Recognizing a mixed helix and strand surface on an Smr domain protein

A surface that sets hydrocarbon side chains beside carboxylates and exposed backbone poses a chemical problem: a partner must cover the nonpolar parts while compensating the polar groups for the water they lose. The site studied here, on an Smr domain-containing protein from an Acidobacteriota bacterium, was such a surface.

Target sequence: MKRDPGTTVKACIVCGNDIEDTEWQCPFCKSPQPSQATKGSFASPRKEQIRTVNLKEGLPVVEDALSSMRREISDARACRVKVLKLVHGYGSTGTGGKIKQAVQVELASMHLQGQIRMYVVGDDYAVSVAGQELRARYPELLRSRRQDFENRGITFVEL

Starting minibinder sequence: QTIKERAEELLELFKKKRPKGKWKLIIEKNSVYIKHNGRIIAAFPKSAIEINFELIKKFIEKQ

Here is the predicted structure of the unmutated complex.
Amino acid sequence: MKRDPGTTVKACIVCGNDIEDTEWQCPFCKSPQPSQATKGSFASPRKEQIRTVNLKEGLPVVEDALSSMRREISDARACRVKVLKLVHGYGSTGTGGKIKQAVQVELASMHLQGQIRMYVVGDDYAVSVAGQELRARYPELLRSRRQDFENRGITFVEL
Amino acid sequence: QTIKERAEELLELFKKKRPKGKWKLIIEKNSVYIKHNGRIIAAFPKSAIEINFELIKKFIEKQ
């Protein structure tokens, strides 16, 4: 069995970029990587107002990531979640970030149609008017600001 | 065509559909926002405007 083939990858739990499955720290965002995502880290009862979903889990094709996003938005509404943090990556090699692009285009459409209250891309979450207003409405978002600020691999959805 | 020119074209599509009210285009570092009567009604990352412009136009036209 080969120990470091280019065929074994995973998605960073913080930014969603493809990384080698042996990485303990993401080379893009520097976040530590657990060997198994713990359900308790992101699903506490108090933190259900803010939920994190990794759309890159299982390294899906774009259509499957979009299907997951729609399902997770529906679930989040049913659970009265206020903000959904989507992890989708942004690609590191060429024109990557196809999931990011598709997600953000669909969210723009959903926002335009009134299906979501707002969304804020991670690229300017720290400095944009929309990002500042979102954090003012949900101060709990500040607990993860170190991981969230300038994280080009996430998008926030206000439900 | 520049990001600003594309954003202005998107704004004109909104104005054609709803000519009444106050429209404002806000171009920030990585995102473009379109306000109508003080409310952000559309938000686009600049990368989406670069890569998916025609798709975004179709979404707006279907409104």

All structures and binding effects were estimated by computation, and only experiment could confirm them. Each step was compared with the baseline, the best design up to that point. Residues numbered up to 63 belong to the binder, and those above 100 to the target.

The first step was F44->Y, in the binder's third strand, where the phenyl ring rested on A108 of a target helix. The variant's predicted hold on the target was weaker than the baseline's, and no reliable bound arrangement emerged. The added hydroxyl may have been too bulky or too polar for this nonpolar spot.

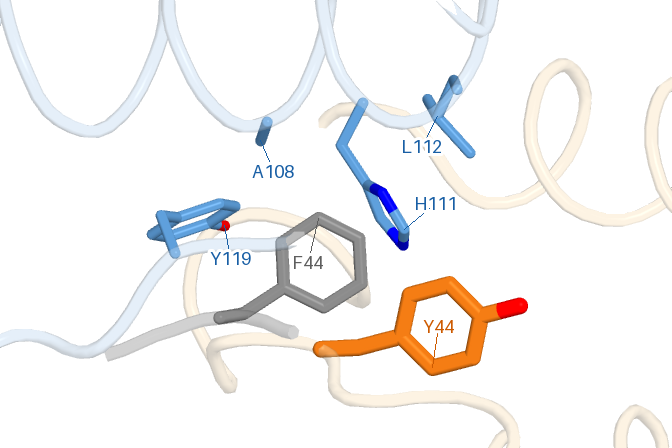
F44->Y near target A108, H111, L112 and Y119, with the old side chain in gray, the new one in orange and target residues in blue. In every panel, a dashed line is a polar contact in that particular model; a bond that most other predictions lack is treated as absent in the text.

E28->D altered a binder loop residue that lay against target S128 and hydrogen bonded to the backbone of V129, close to the like charge of D124. Predicted binding diminished, and the binder's placement became uncertain. Aspartate keeps the charge but is one methylene shorter, so it probably fell short of the backbone.

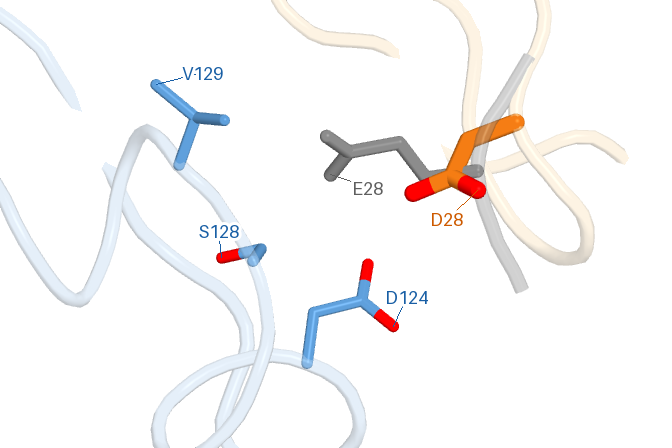
E28->D beside target D124, S128 and V129.

E28->A cut the same glutamate, with its contacts to S128 and V129, back to a methyl group. The modelled grip loosened, leaving no dependable complex to inspect. Any relief from repulsion with D124 apparently failed to pay for giving up the hydrogen bond.

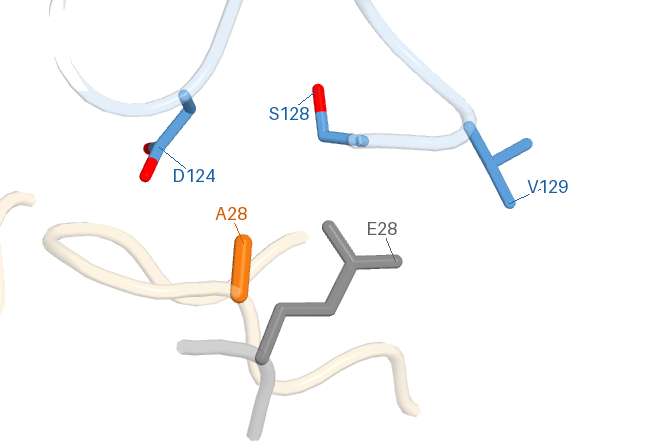
E28->A with target D124, S128 and V129.

In the binder's second strand, S31->L replaced a serine that hydrogen bonded to target D124. Relative to the baseline, computed binding deteriorated, and the docking was unresolved. Leucine would put bulky hydrocarbon against a carboxylate while depriving it of a partner, a plausible double cost.

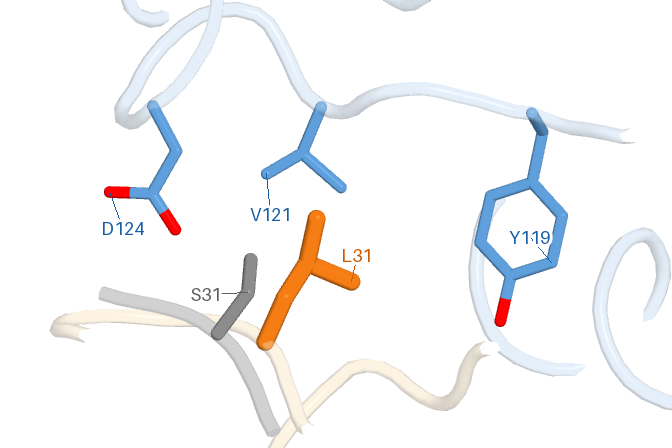
S31->L near target Y119, V121 and D124.

N30->H changed a loop asparagine that leaned on target D123 and hydrogen bonded to its backbone. In this variant the predicted association was stronger than in the baseline. Histidine lay against both D123 and D124, and the earlier hydrogen bond gave way to one involving the backbone at D124's contact with this residue. A broad, polar ring probably covered the acidic pair better than the amide had. H30 was carried forward.

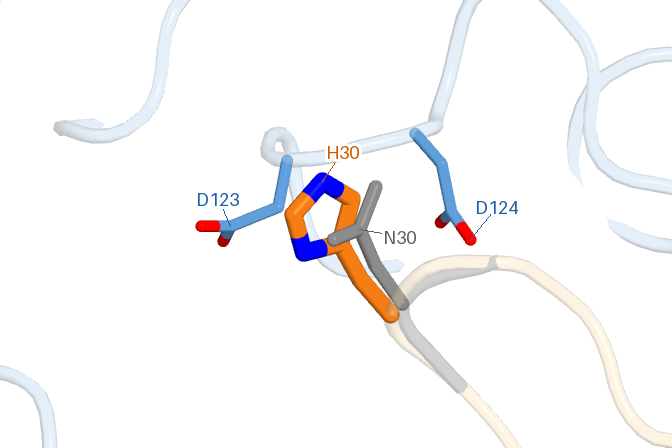
N30->H alongside target D123 and D124.

Y33->K exchanged a second-strand tyrosine that hydrogen bonded to target S128 and covered both S128 and A130. Expected binding was greatly diminished, with no trustworthy binding geometry. Although a positive charge might seem suited to an acidic neighborhood, a flexible lysine presumably could not replace the flat ring and its well-placed hydroxyl.

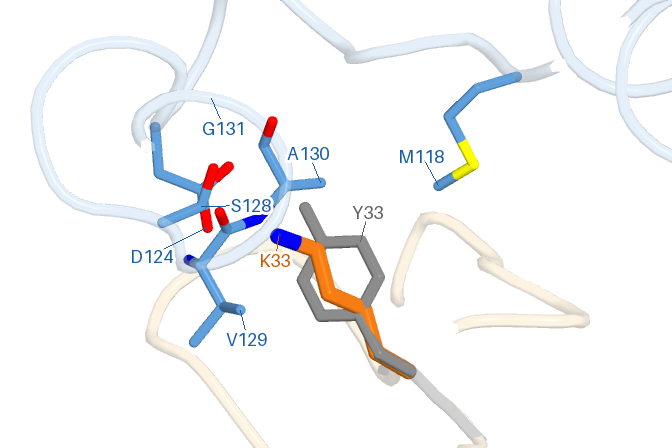
Y33->K, laid onto the earlier design's pose, among target M118, D124, S128, V129 and A130.

I60->L, in the binder's second helix, concerned a residue that only grazed target L112. The predicted grip loosened sharply, and the complex was poorly defined. So marginal a contact did not explain the loss; the shifted branch point may have disturbed the binder's own packing.

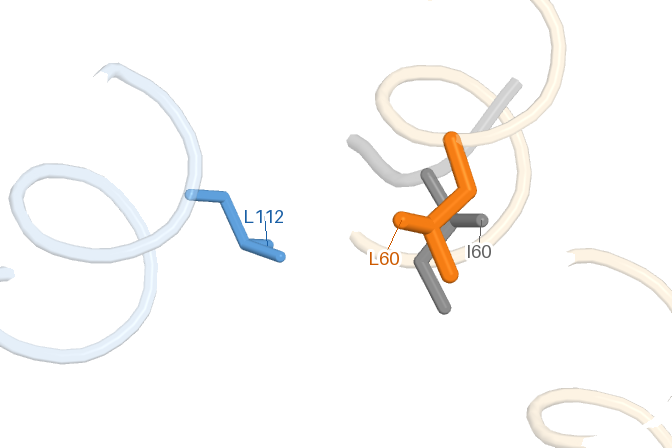
I60->L near target L112.

E28->G removed the side chain that met target S128 and the V129 backbone near D124. Against the baseline, modelled binding deteriorated severely, and the binder found no convincing seat. Glycine could supply neither side-chain contact and may also have made the loop too mobile.

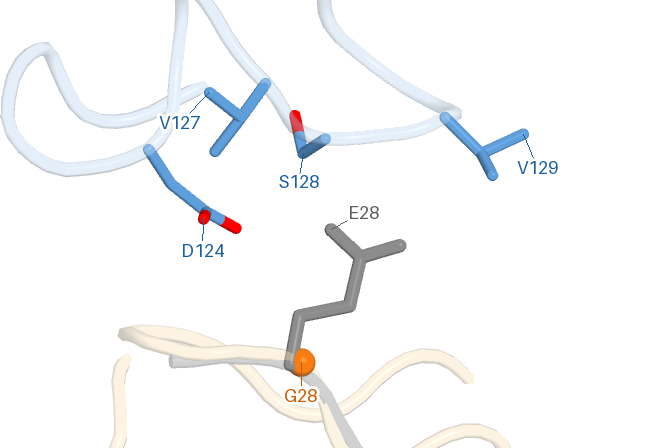
E28->G facing target D124, V127, S128 and V129.

I51->L changed a second-helix residue that pressed against target Q101. The computed attachment was stronger than in the baseline. Leucine merely brushed Q101, while elsewhere the binder's E28 no longer sat close to D124. A small repositioning may have eased that repulsion, since the local contact offered no explanation. L51 joined H30 in the baseline.

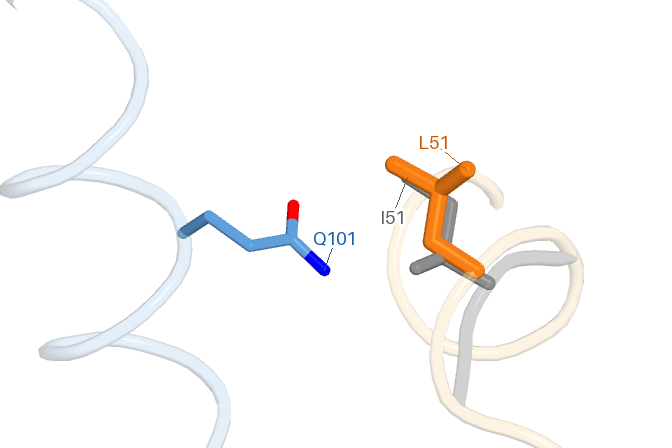
I51->L next to target Q101.

E28->W put an indole in place of the glutamate, which still touched target S128 and bonded to the V129 backbone. Predicted binding fell steeply, and no credible complex formed in the model. The rigid ring was probably too large here, and it lacks an oxygen to accept a hydrogen bond.

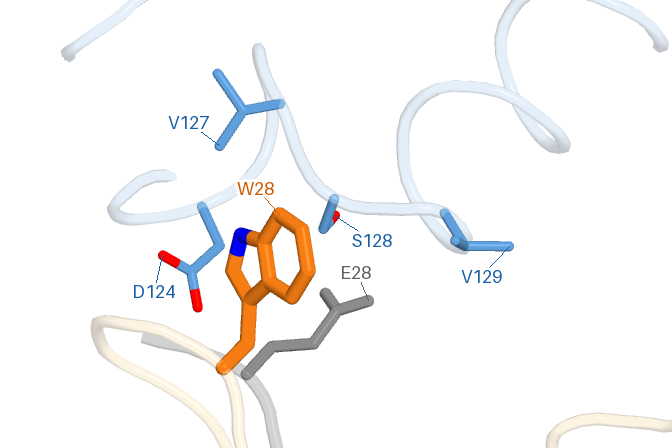
E28->W with target D124, V127, S128 and V129.

F44->V shrank the phenylalanine, which by now rested on target L112 as well as A108. The expected grip loosened. Valine reached neither residue and only skimmed Y119; the binder's P45 also lost contact with Q104, although its Y33 gained one with V129. Taken with the tyrosine result, this suggested a space that favored a large, wholly nonpolar ring.

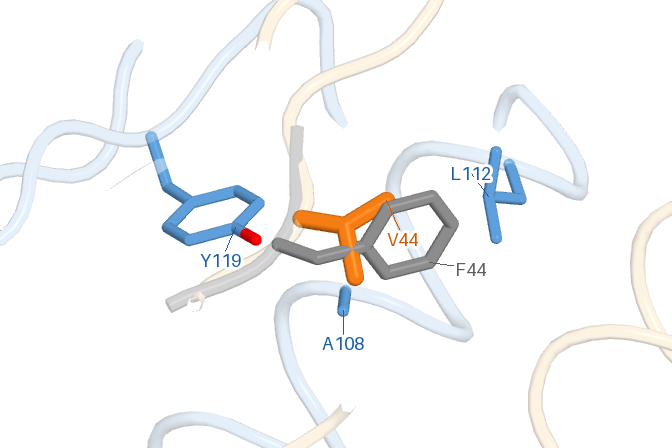
F44->V near target A108, L112 and Y119.

Y33->N substituted a short amide for the ring lying over target S128 and A130. Relative to the baseline, predicted binding deteriorated markedly, and the binder's position was left in doubt. As with lysine, polarity alone seemed a poor substitute for aromatic surface.

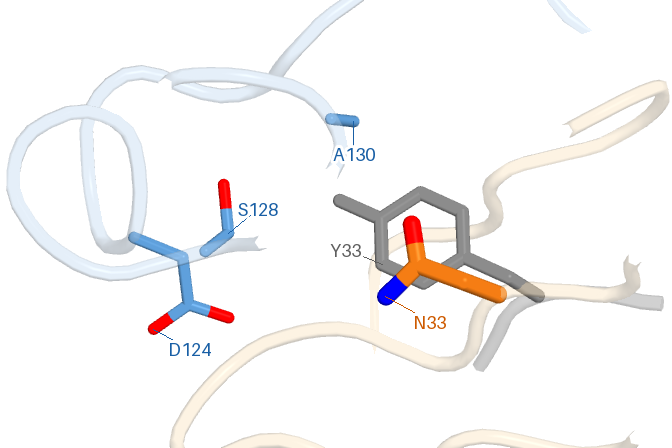
Y33->N beside target D124, S128 and A130.

I41->F enlarged a third-strand residue in glancing contact with target H111 and L112. The modelled association was far weaker than in the baseline, and no arrangement could be assigned with confidence. The ring may have crowded the target helix or the binder's own core; a light contact need not mean spare room.

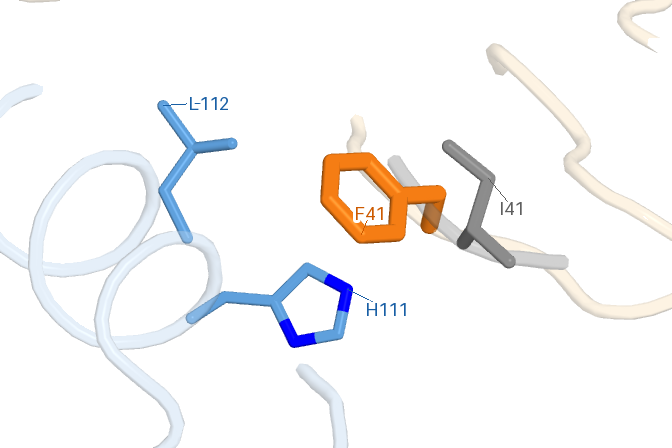
I41->F near target H111 and L112.

I40->L changed the neighboring strand residue, which sat on target M118 and A130. Predicted binding was enhanced. Leucine kept both contacts and added V129, probably because branching farther from the backbone spread the same hydrocarbon volume more fully over this nonpolar patch. L40 was retained.

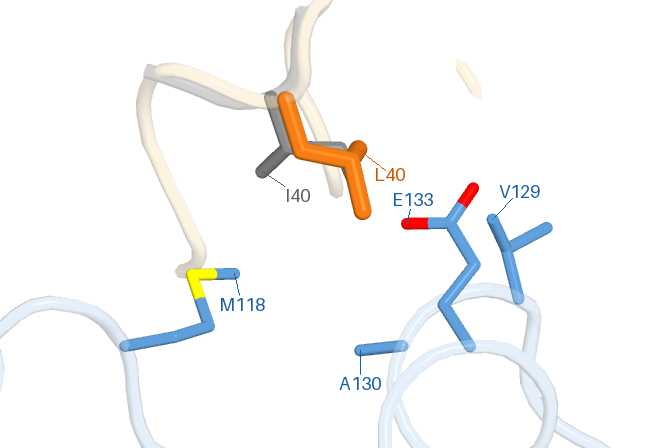
I40->L among target M118, V129, A130 and E133.

E28->Q converted to an amide the carboxylate that met target S128 and the V129 backbone. The computed grip tightened. Glutamine preserved both interactions, while the binder's Y33 traded contact with M118 for contact with V129. Unlike the other replacements here, it kept glutamate's reach and an accepting oxygen, and shedding the charge probably made it easier to bury near an acidic surface. Q28 entered the baseline.

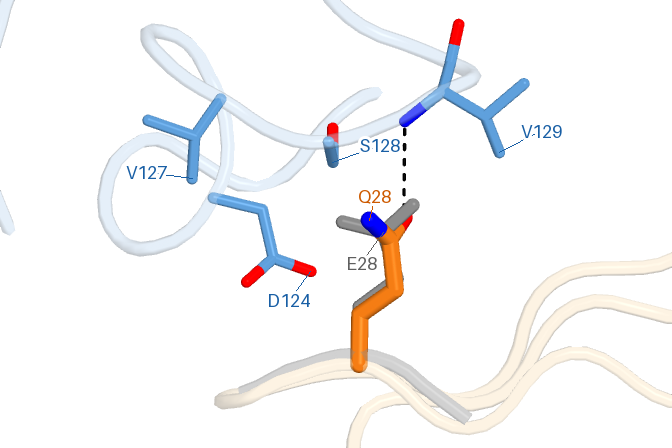
E28->Q with target D124, V127, S128 and V129.

L51->I restored the original residue where leucine lightly touched target Q101. Relative to the baseline, predicted binding persisted essentially unchanged. Isoleucine now touched Q101 just as lightly, which suggested that leucine's earlier advantage depended on its surroundings. The baseline kept L51.

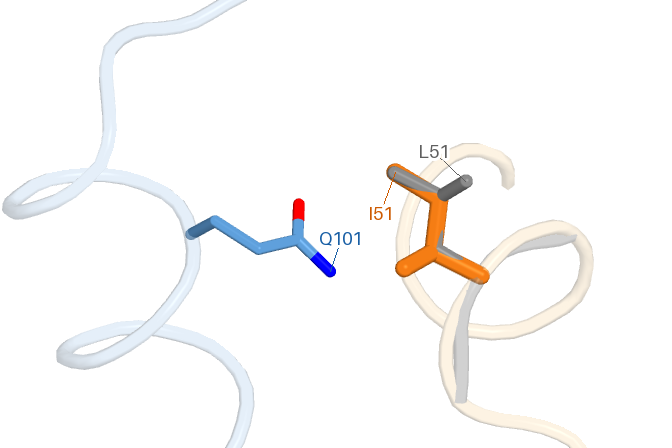
L51->I next to target Q101.

A43->K lengthened a third-strand alanine that nestled against target Y119 and made a backbone hydrogen bond with it. The variant's predicted hold was much weaker than the baseline's, and its bound geometry could not be established. Where backbones approach so closely, a long charged chain probably had neither room nor enough water.

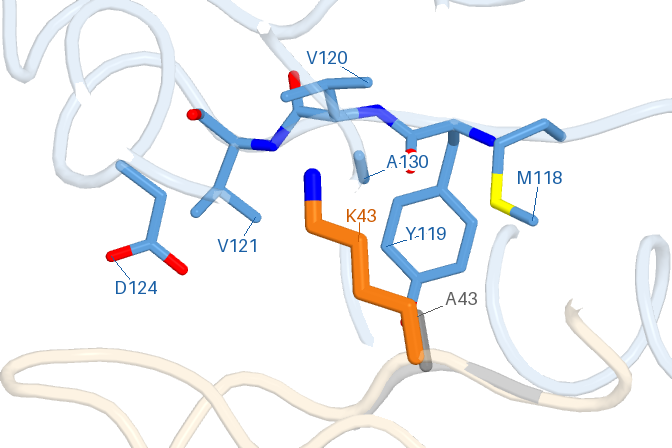
A43->K, laid onto the earlier design's pose, near target M118, Y119, V120, V121 and D124.

The best design combined N30->H, I51->L, I40->L and E28->Q. It was predicted to bind far better than the starting design, with a confidently modelled interface.

Final sequence: QTIKERAEELLELFKKKRPKGKWKLIIQKHSVYIKHNGRLIAAFPKSAIELNFELIKKFIEKQ

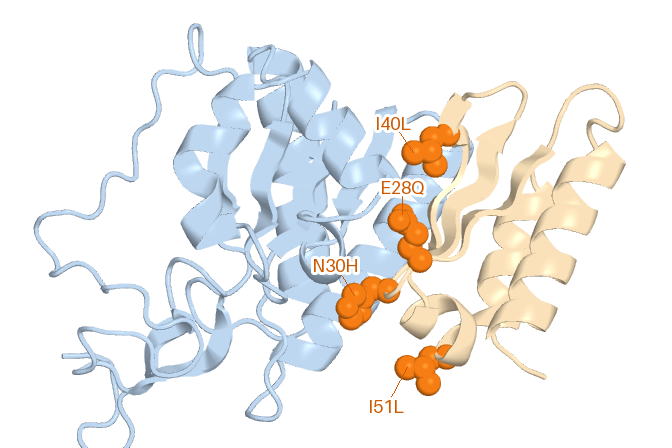
The whole final complex, with the target in pale blue, the binder in pale orange and side chains that differ from the start as orange spheres.

On the target's nonpolar surfaces, the predictions favored closely matched shapes: phenylalanine at binder position 44 over A108 and L112, leucine at 40 over M118, V129 and A130, and a small alanine at 43 for the backbone pairing with Y119. Around the target's acidic pair and adjoining loop, they favored polar groups of the right reach: histidine at 30 against D123 and D124, serine at 31 bonding to D124, glutamine at 28 meeting the V129 backbone, and tyrosine at 33 covering S128 through A130. The binder's K35 also formed a salt bridge with E133, and its F14, N52 and F59 met the target helix, though none of these was varied.

The predictions disfavored shortening or greatly enlarging residue 28, placing hydrocarbon against D124, giving up the ring at 33, shrinking or hydroxylating the ring at 44, and adding bulk at 41 or 43. Position 51 accepted either leucine or isoleucine in the end, whereas position 60 favored its isoleucine despite scarcely meeting the target.